Designing a minibinder against MutT

The target is 8-oxo-dGTP pyrophosphatase MutT, of the NUDIX family, from Acetobacteraceae.

Target sequence: MPDGMMLGGGTPAGELRRQCAAVPLLGAAGDLRVVLVTSRETRRWVVPKGWVEPGEAPHVSAAREAFEEAGLEGEAEADPLGIYAYDKRKANGVLLPCEVLVFRYRVNRLLSEWPERHQRERRLFRPEAAAALVLEPDLARLLRSLATG

Starting binder sequence: MDEKVFEELKEIVENIKDPDEIFSKVFKRLEEVGLFYGKGLSEDGKKLKLVVVDKEEKVHFFDDFEEMLKFLKNL

Predicted structure:
């Protein structure tokens, strides 16, 4: 029970919380650009990602993360593009396996001011370049699939 | 590449011991000249590589900083 086991000693088994991500896209098919941001701690290129808020559809949470982390206005598609996994390091050092539901996000506007503007770089890359810059293998594969579509 | 920028990158790589500090300074310096730097995986997903995306959006992979610096010098 990954979500319940991460809690400090003696904590009851908790509920599983899902993560979601937006793959923000600009442009027409065949000439797409992907928006990436840098992570705050390790300065790696990532997509906007966060926990699904209780009572909220996962693609809605992904759209909120796109705004908060990457300063994007737009629309997340409800059908997932795919899933990727990673191990989240918890405060106690234990690795928690996480699944991240990934949604296409159509960018309508790049904002000049947003909540995490000063904590992250934001850049646009062709899908092939974005795939080369992310560390998660399944995310890289999802990003590469956009180059052919 | 501007000779001054290249010498600064070389000094960062050669004189700083903390790998996170090297990464952060290289990242910033390359961004200032329109190059995007990061760490990524090889196509088979098994090896960590240094990555530079150039101004023409071409992706370049390197095994270490020595290889990367040789490329940048001639860019």
């Amino acid at each position: 029970m990954p979500d319940g086991m991460m809690l400090g000693g003696g904590t009851p088994a908790g509920e599983l919380r899902r993560q979601c991500a937006a793959v923000p896209l600009l442009g027409a098919a065949g000439d797409l650009r992907v928006v990436l941001v840098t992570s705050r701690e390790t300065r790696r290129w990532v997509v906007p990602k966060g926990w699904v808020e209780p009572g909220e559809a996962p693609h809605v949470s992904a759209a909120r993360e796109a705004f908060e982390e990457a300063g994007l206005e737009g629309e997340a598609e409800a059908d997932p593009l795919g899933i990727y996994a990673y191990d989240k390091r918890k405060a106690n050092g234990v690795l928690l396996p996480c699944e991240v539901l990934v949604f296409r996000y159509r960018v309508n506007r790049l904002l000049s001011e947003w909540p995490e503007r000063h904590q992250r770089e934001r850049r646009l890359f062709r899908p092939e370049a974005a795939a080369a810059l992310v560390l998660e293998p399944d995310l890289a594969r999802l990003l590469r699939s956009l180059a052919t579509g | 590449m501007d000779e001054k920028v290249f010498e600064e990158l070389k000094e960062i790589v050669e004189n700083i011991k903390d790998p996170d500090e090297i990464f952060s300074k290289v990242f910033k310096r390359l961004e200032e000249v329109g190059l995007f730097y990061g760490k990524g995986l090889s196509e088979d997903g098994k090896k960590l590589k240094l990555v530079v995306v150039d101004k023409e959006e071409k992706v370049h992979f390197f095994d270490d900083f020595e290889e990367m610096l040789k490329f940048l010098k001639n860019l």

All structures and outcomes here are a model's predictions, untested by experiment.

Round 1 makes p.Phe27His in the binder's second helix, and the model finds the design less likely to bind. Phe27 lies against target Thr38, Arg43, Trp45 and Glu121, whereas histidine reaches only Trp45. The smaller, more polar ring seems to cover this patch poorly, so Phe27 stays.

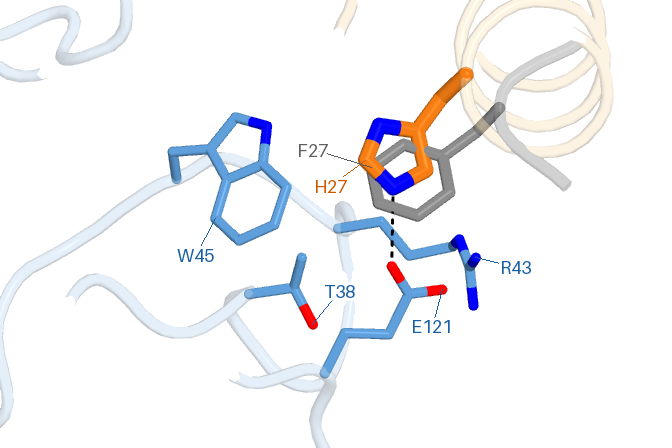
Binder p.Phe27His, with the old side chain gray, the new one orange, and target Thr38, Arg43, Trp45 and Glu121 blue. Only one of the repeated predictions is pictured each time, with dashes for its possible hydrogen bonds; the description keeps to bonds found in a majority of the models.

Round 2 makes p.Tyr37Phe in the binder's first strand, and binding becomes more likely, by the model. Either residue forms a backbone hydrogen bond to target Trp45, so the contacts do not explain why removing the hydroxyl helps. This is now the best design so far.

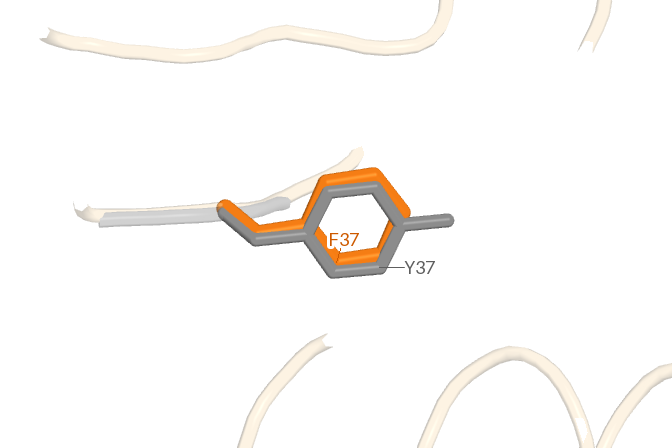
Close-up of binder p.Tyr37Phe.

Round 3 tries p.Gly40Asp on the same strand, giving a design predicted to be far less likely to bind. Glycine only grazes target Ala132, Val134 and Leu135, and with aspartate the binder cannot be placed reliably. A charge may be costly beside these nonpolar residues. The mutation is dropped.

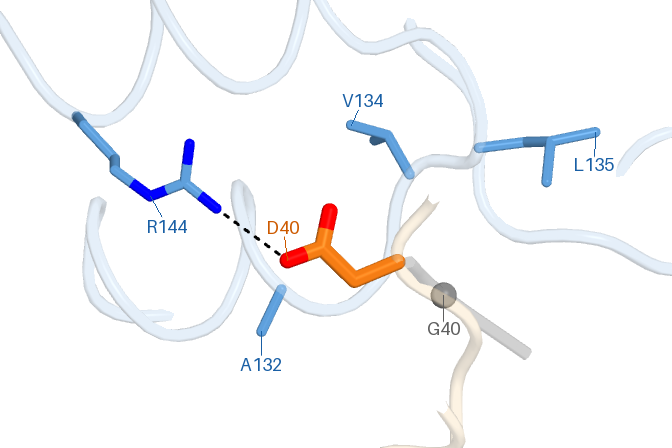
Binder p.Gly40Asp with target Ala132, Val134, Leu135 and Arg144.

In round 4, p.Ser24Val in the second helix leaves the modelled chance of binding about the same. Valine rests against target Arg43, which serine hardly reaches, but binder Lys28 now sits near that arginine's like charge. The effects may cancel, and Ser24 is retained.

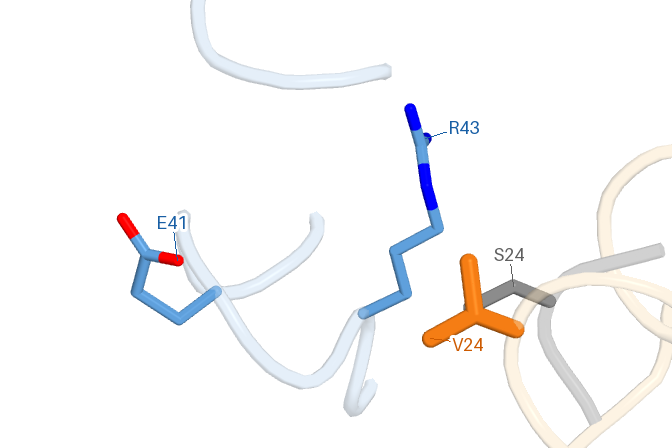
Binder p.Ser24Val with target Glu41 and Arg43.

Round 5 brings p.Phe37Trp to the first strand, and the model rates binding far less likely. The backbone hydrogen bond to target Trp45 persists, leaving no explanation in the contacts. The larger ring may fit poorly within the binder itself. Phe37 stays.

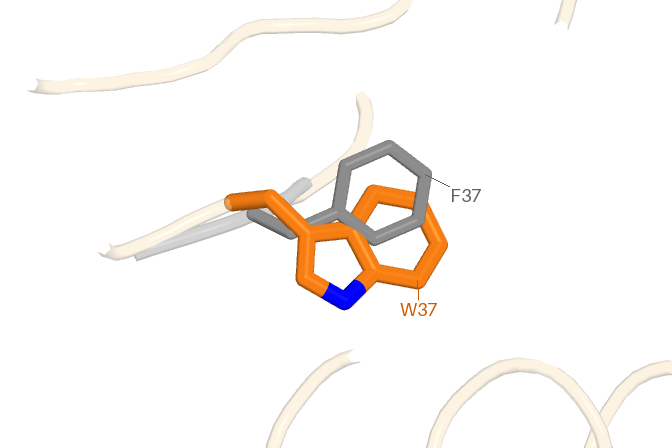
Close-up of binder p.Phe37Trp.

With p.Phe27Arg in the second helix, round 6 yields a design far less likely to bind, by the model. Arginine forms a salt bridge with target Glu121, but approaches the positive target Arg43 and gives up the ring's broad packing. Together with the histidine result, this suggests a need for nonpolar surface, and Phe27 is kept.

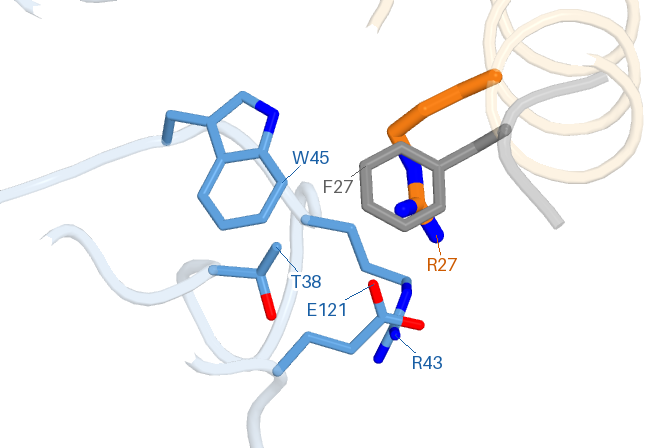
Binder p.Phe27Arg with target Thr38, Arg43, Trp45 and Glu121.

Round 7 makes p.Glu31Phe, one helical turn along, and the model finds the design more likely to bind. Glutamate has a salt bridge with target Arg123 but lies against the like-charged target Glu121. Phenylalanine packs against both and against target Trp45. Elsewhere, binder Leu41 gains a backbone hydrogen bond to target Arg144, and binder Leu48 meets target Leu135. Added packing and relief of repulsion probably outweigh the lost salt bridge. Phe31 joins Phe37 in the best design so far.

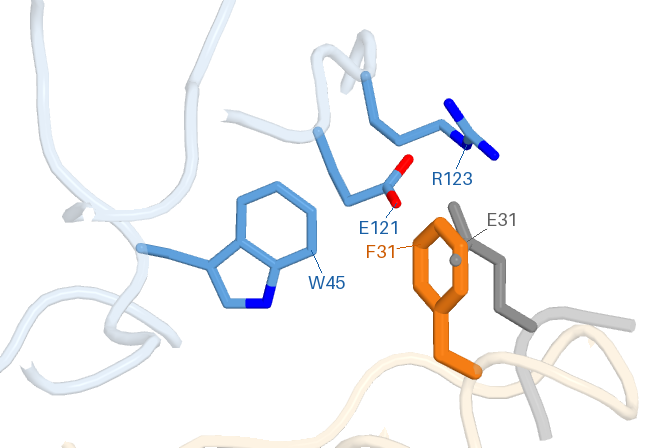
Binder p.Glu31Phe with target Trp45, Glu121 and Arg123.

Round 8 tests p.Val51Ile in the second strand; binding is predicted to be far less likely. Both side chains touch target Ala132 and Leu133, but the contacts just gained by binder Leu41 and Leu48 disappear. The extra methyl group may shift a closely fitted sheet. Val51 remains.

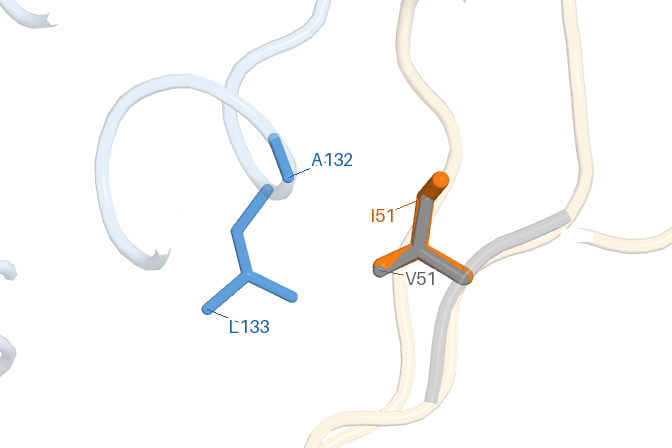
Binder p.Val51Ile with target Ala132 and Leu133.

In round 9, p.Phe36Leu in the first strand makes binding less likely, by the model. Phenylalanine spans target Trp45, Arg123 and Phe125, while leucine keeps only Phe125. Binder Phe31 also loses touch with target Trp45, suggesting that the binder's rings support each other. Phe36 is retained.

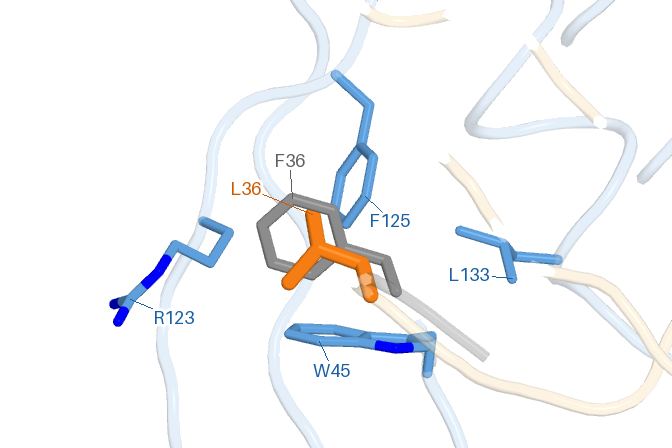
Binder p.Phe36Leu with target Trp45, Arg123, Phe125 and Leu133.

Round 10 introduces p.Val53Leu in the second strand, and the model judges the design far less likely to bind. Valine sits against target Ala129 and Leu133, whereas the leucine variant has no dependable binding arrangement. There may be no room for a longer side chain, and Val53 stays.

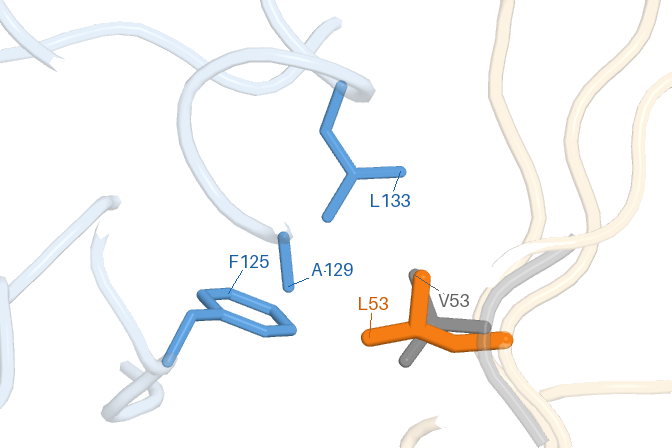
Binder p.Val53Leu with target Phe125, Ala129 and Leu133.

Round 11 tries p.Phe37Val in the first strand, which makes binding far less likely in the prediction. Phe37 now only brushes target Trp45 and Leu133. Valine makes a backbone hydrogen bond to that tryptophan, but binder Lys39 loses target Leu135 and binder Leu41 loses target Arg144. Since tyrosine and tryptophan also fare worse, phenylalanine may best support the strand's shape. It is kept.

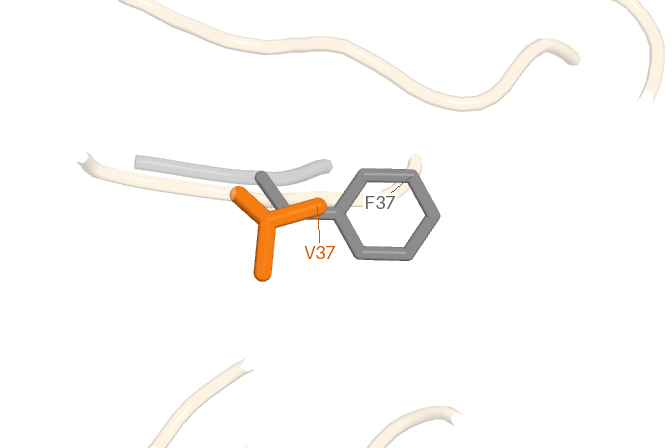
Close-up of binder p.Phe37Val.

Next door, round 12 makes p.Phe36Trp, and the design is far less likely to bind, by the model. The packing of Phe36 against target Trp45, Arg123 and Phe125 gives way to an uncertain placement of the binder. Tryptophan appears too large where leucine appears too small, so Phe36 remains.

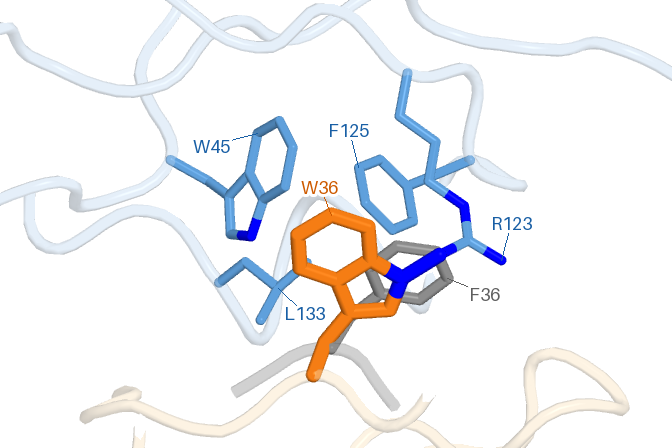
Binder p.Phe36Trp with target Trp45, Arg123, Phe125 and Leu133.

Round 13 puts p.Val51Gln in the second strand, and the predicted likelihood of binding falls sharply. Valine lies on target Ala132 and Leu133; with glutamine, no convincing complex emerges. A longer, polar side chain probably suits this nonpolar spot badly, and the mutation is discarded.

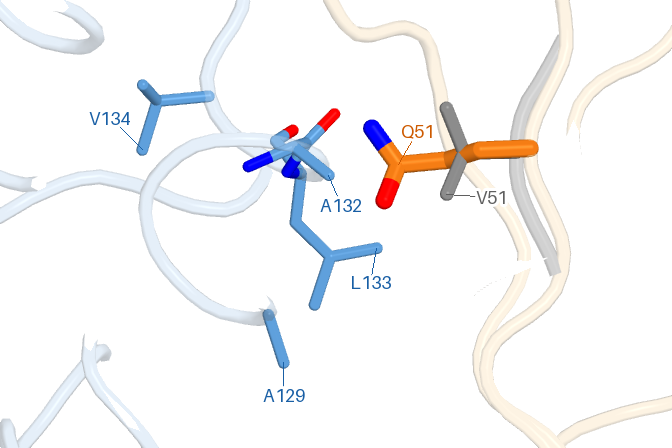
Binder p.Val51Gln, laid onto the earlier design's pose, with target Ala129, Ala132, Leu133 and Val134.

In round 14, p.Val59Leu in the third strand leaves the design less likely to bind, by the model. Valine touches target Ala129, and leucine adds target Glu128 and Ala132. The contacts do not account for the decline, a reminder that touching more need not mean fitting better. Val59 stays.

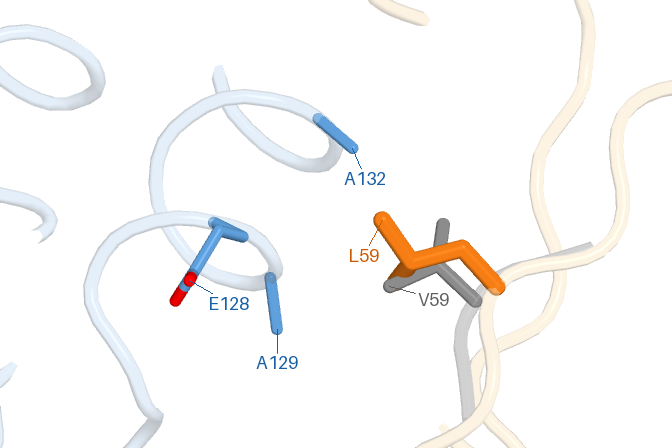
Binder p.Val59Leu with target Glu128, Ala129 and Ala132.

Round 15 makes p.Glu43Gln in a binder loop, and the model finds binding about as likely as before. Either residue only skims target Arg144, so this charge seems to matter little here. Glu43 is left in place.

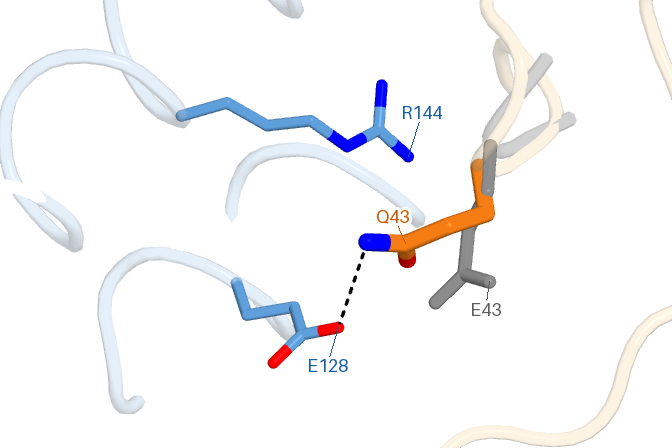
Binder p.Glu43Gln with target Glu128 and Arg144.

Round 16 tests p.Phe31His in the second helix, and binding becomes far less likely, by the model. Histidine keeps target Trp45 but loses target Glu121 and Arg123, and binder Phe36 also parts from that tryptophan. As at binder position 27, a small polar ring seems a poor substitute. Phe31 is kept.

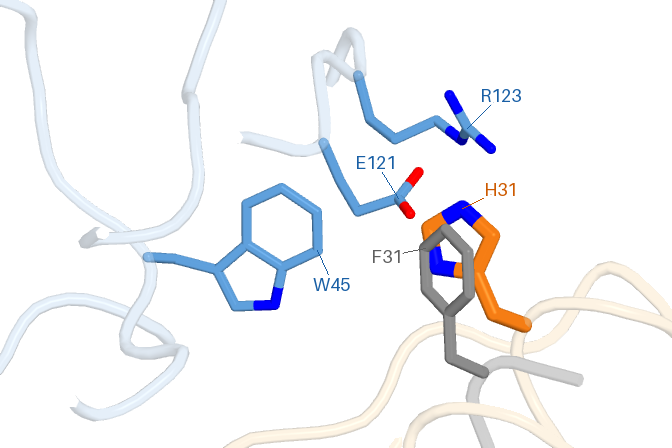
Binder p.Phe31His with target Trp45, Glu121 and Arg123.

At the same position, round 17 tries p.Phe31Gln, which the model rates less likely to bind. Glutamine touches and hydrogen bonds to target Glu121 but gives up target Trp45 and Arg123. That bond may explain why it suffers less than histidine, yet it apparently cannot replace the ring's packing. Phe31 again stays.

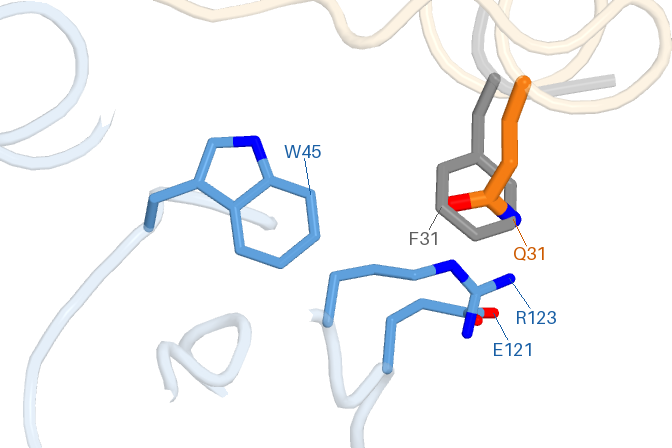
Binder p.Phe31Gln with target Trp45, Glu121 and Arg123.

Round 18 makes p.Gly40Gln in the first strand, and the design is more likely to bind, by the model. Where glycine scarcely meets the target, glutamine hydrogen bonds to the backbone of target Ala131, Ala132 and Val134. Binder Leu41 trades its bond to target Arg144 for packing and a backbone-to-backbone hydrogen bond with target Leu135. Unlike aspartate, glutamine is neutral, reaches farther and can donate hydrogen bonds, which may explain their different outcomes. The mutation is kept.

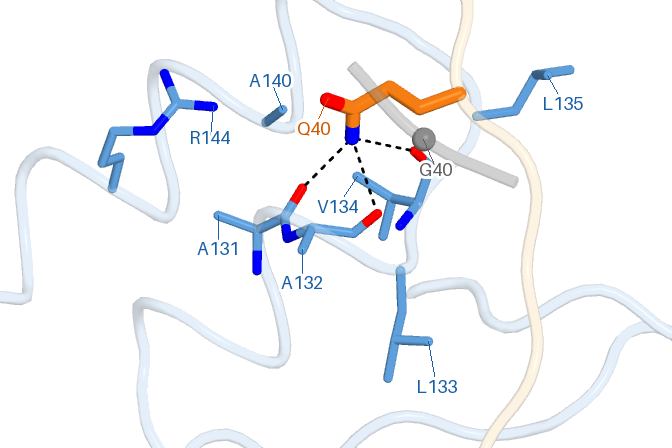
Binder p.Gly40Gln with target residues including Ala131, Ala132, Val134, Leu135 and Arg144.

The best design overall carries p.Glu31Phe, p.Tyr37Phe and p.Gly40Gln. By the model, it is far more likely to bind than the starting design, and its interface is predicted with confidence.

Final binder sequence: MDEKVFEELKEIVENIKDPDEIFSKVFKRLFEVGLFFGKQLSEDGKKLKLVVVDKEEKVHFFDDFEEMLKFLKNL

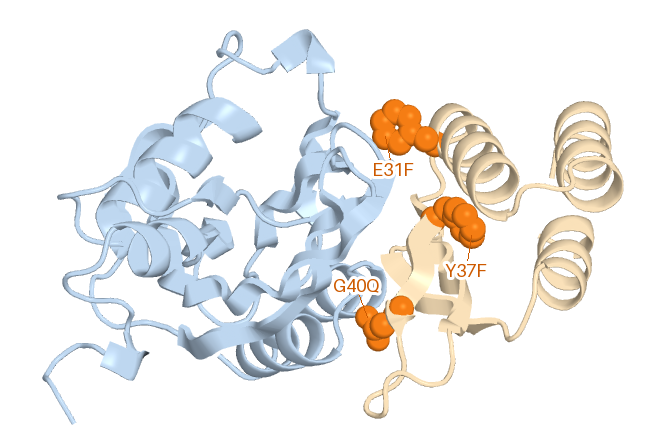
The whole final complex, with the target pale blue, the binder pale orange and side chains that differ from the start as orange spheres.

Against this target, the predictions favor phenylalanines at binder positions 27, 31 and 36, covering target Trp45 and the surrounding Arg43, Glu121, Arg123 and Phe125. Although this patch is rich in charges, nonpolar rings do better than the salt-bridging or polar alternatives tried. Phenylalanine is also preferred at binder position 37, despite little direct contact.

Over the target helix bearing Ala129, Ala132 and Leu133, the predictions favor compact valines at binder positions 51, 53 and 59. Near that helix's end, they favor a neutral hydrogen bond donor, glutamine, at binder position 40, with the backbone of binder Leu41 paired to target Leu135. Binder positions 24 and 43 seem indifferent to the mutations tried. The choices to avoid in the binder, by the model, are polar or charged residues at 27 and 31, smaller or larger side chains at 36 and 37, extra bulk at the three valines, and aspartate at 40.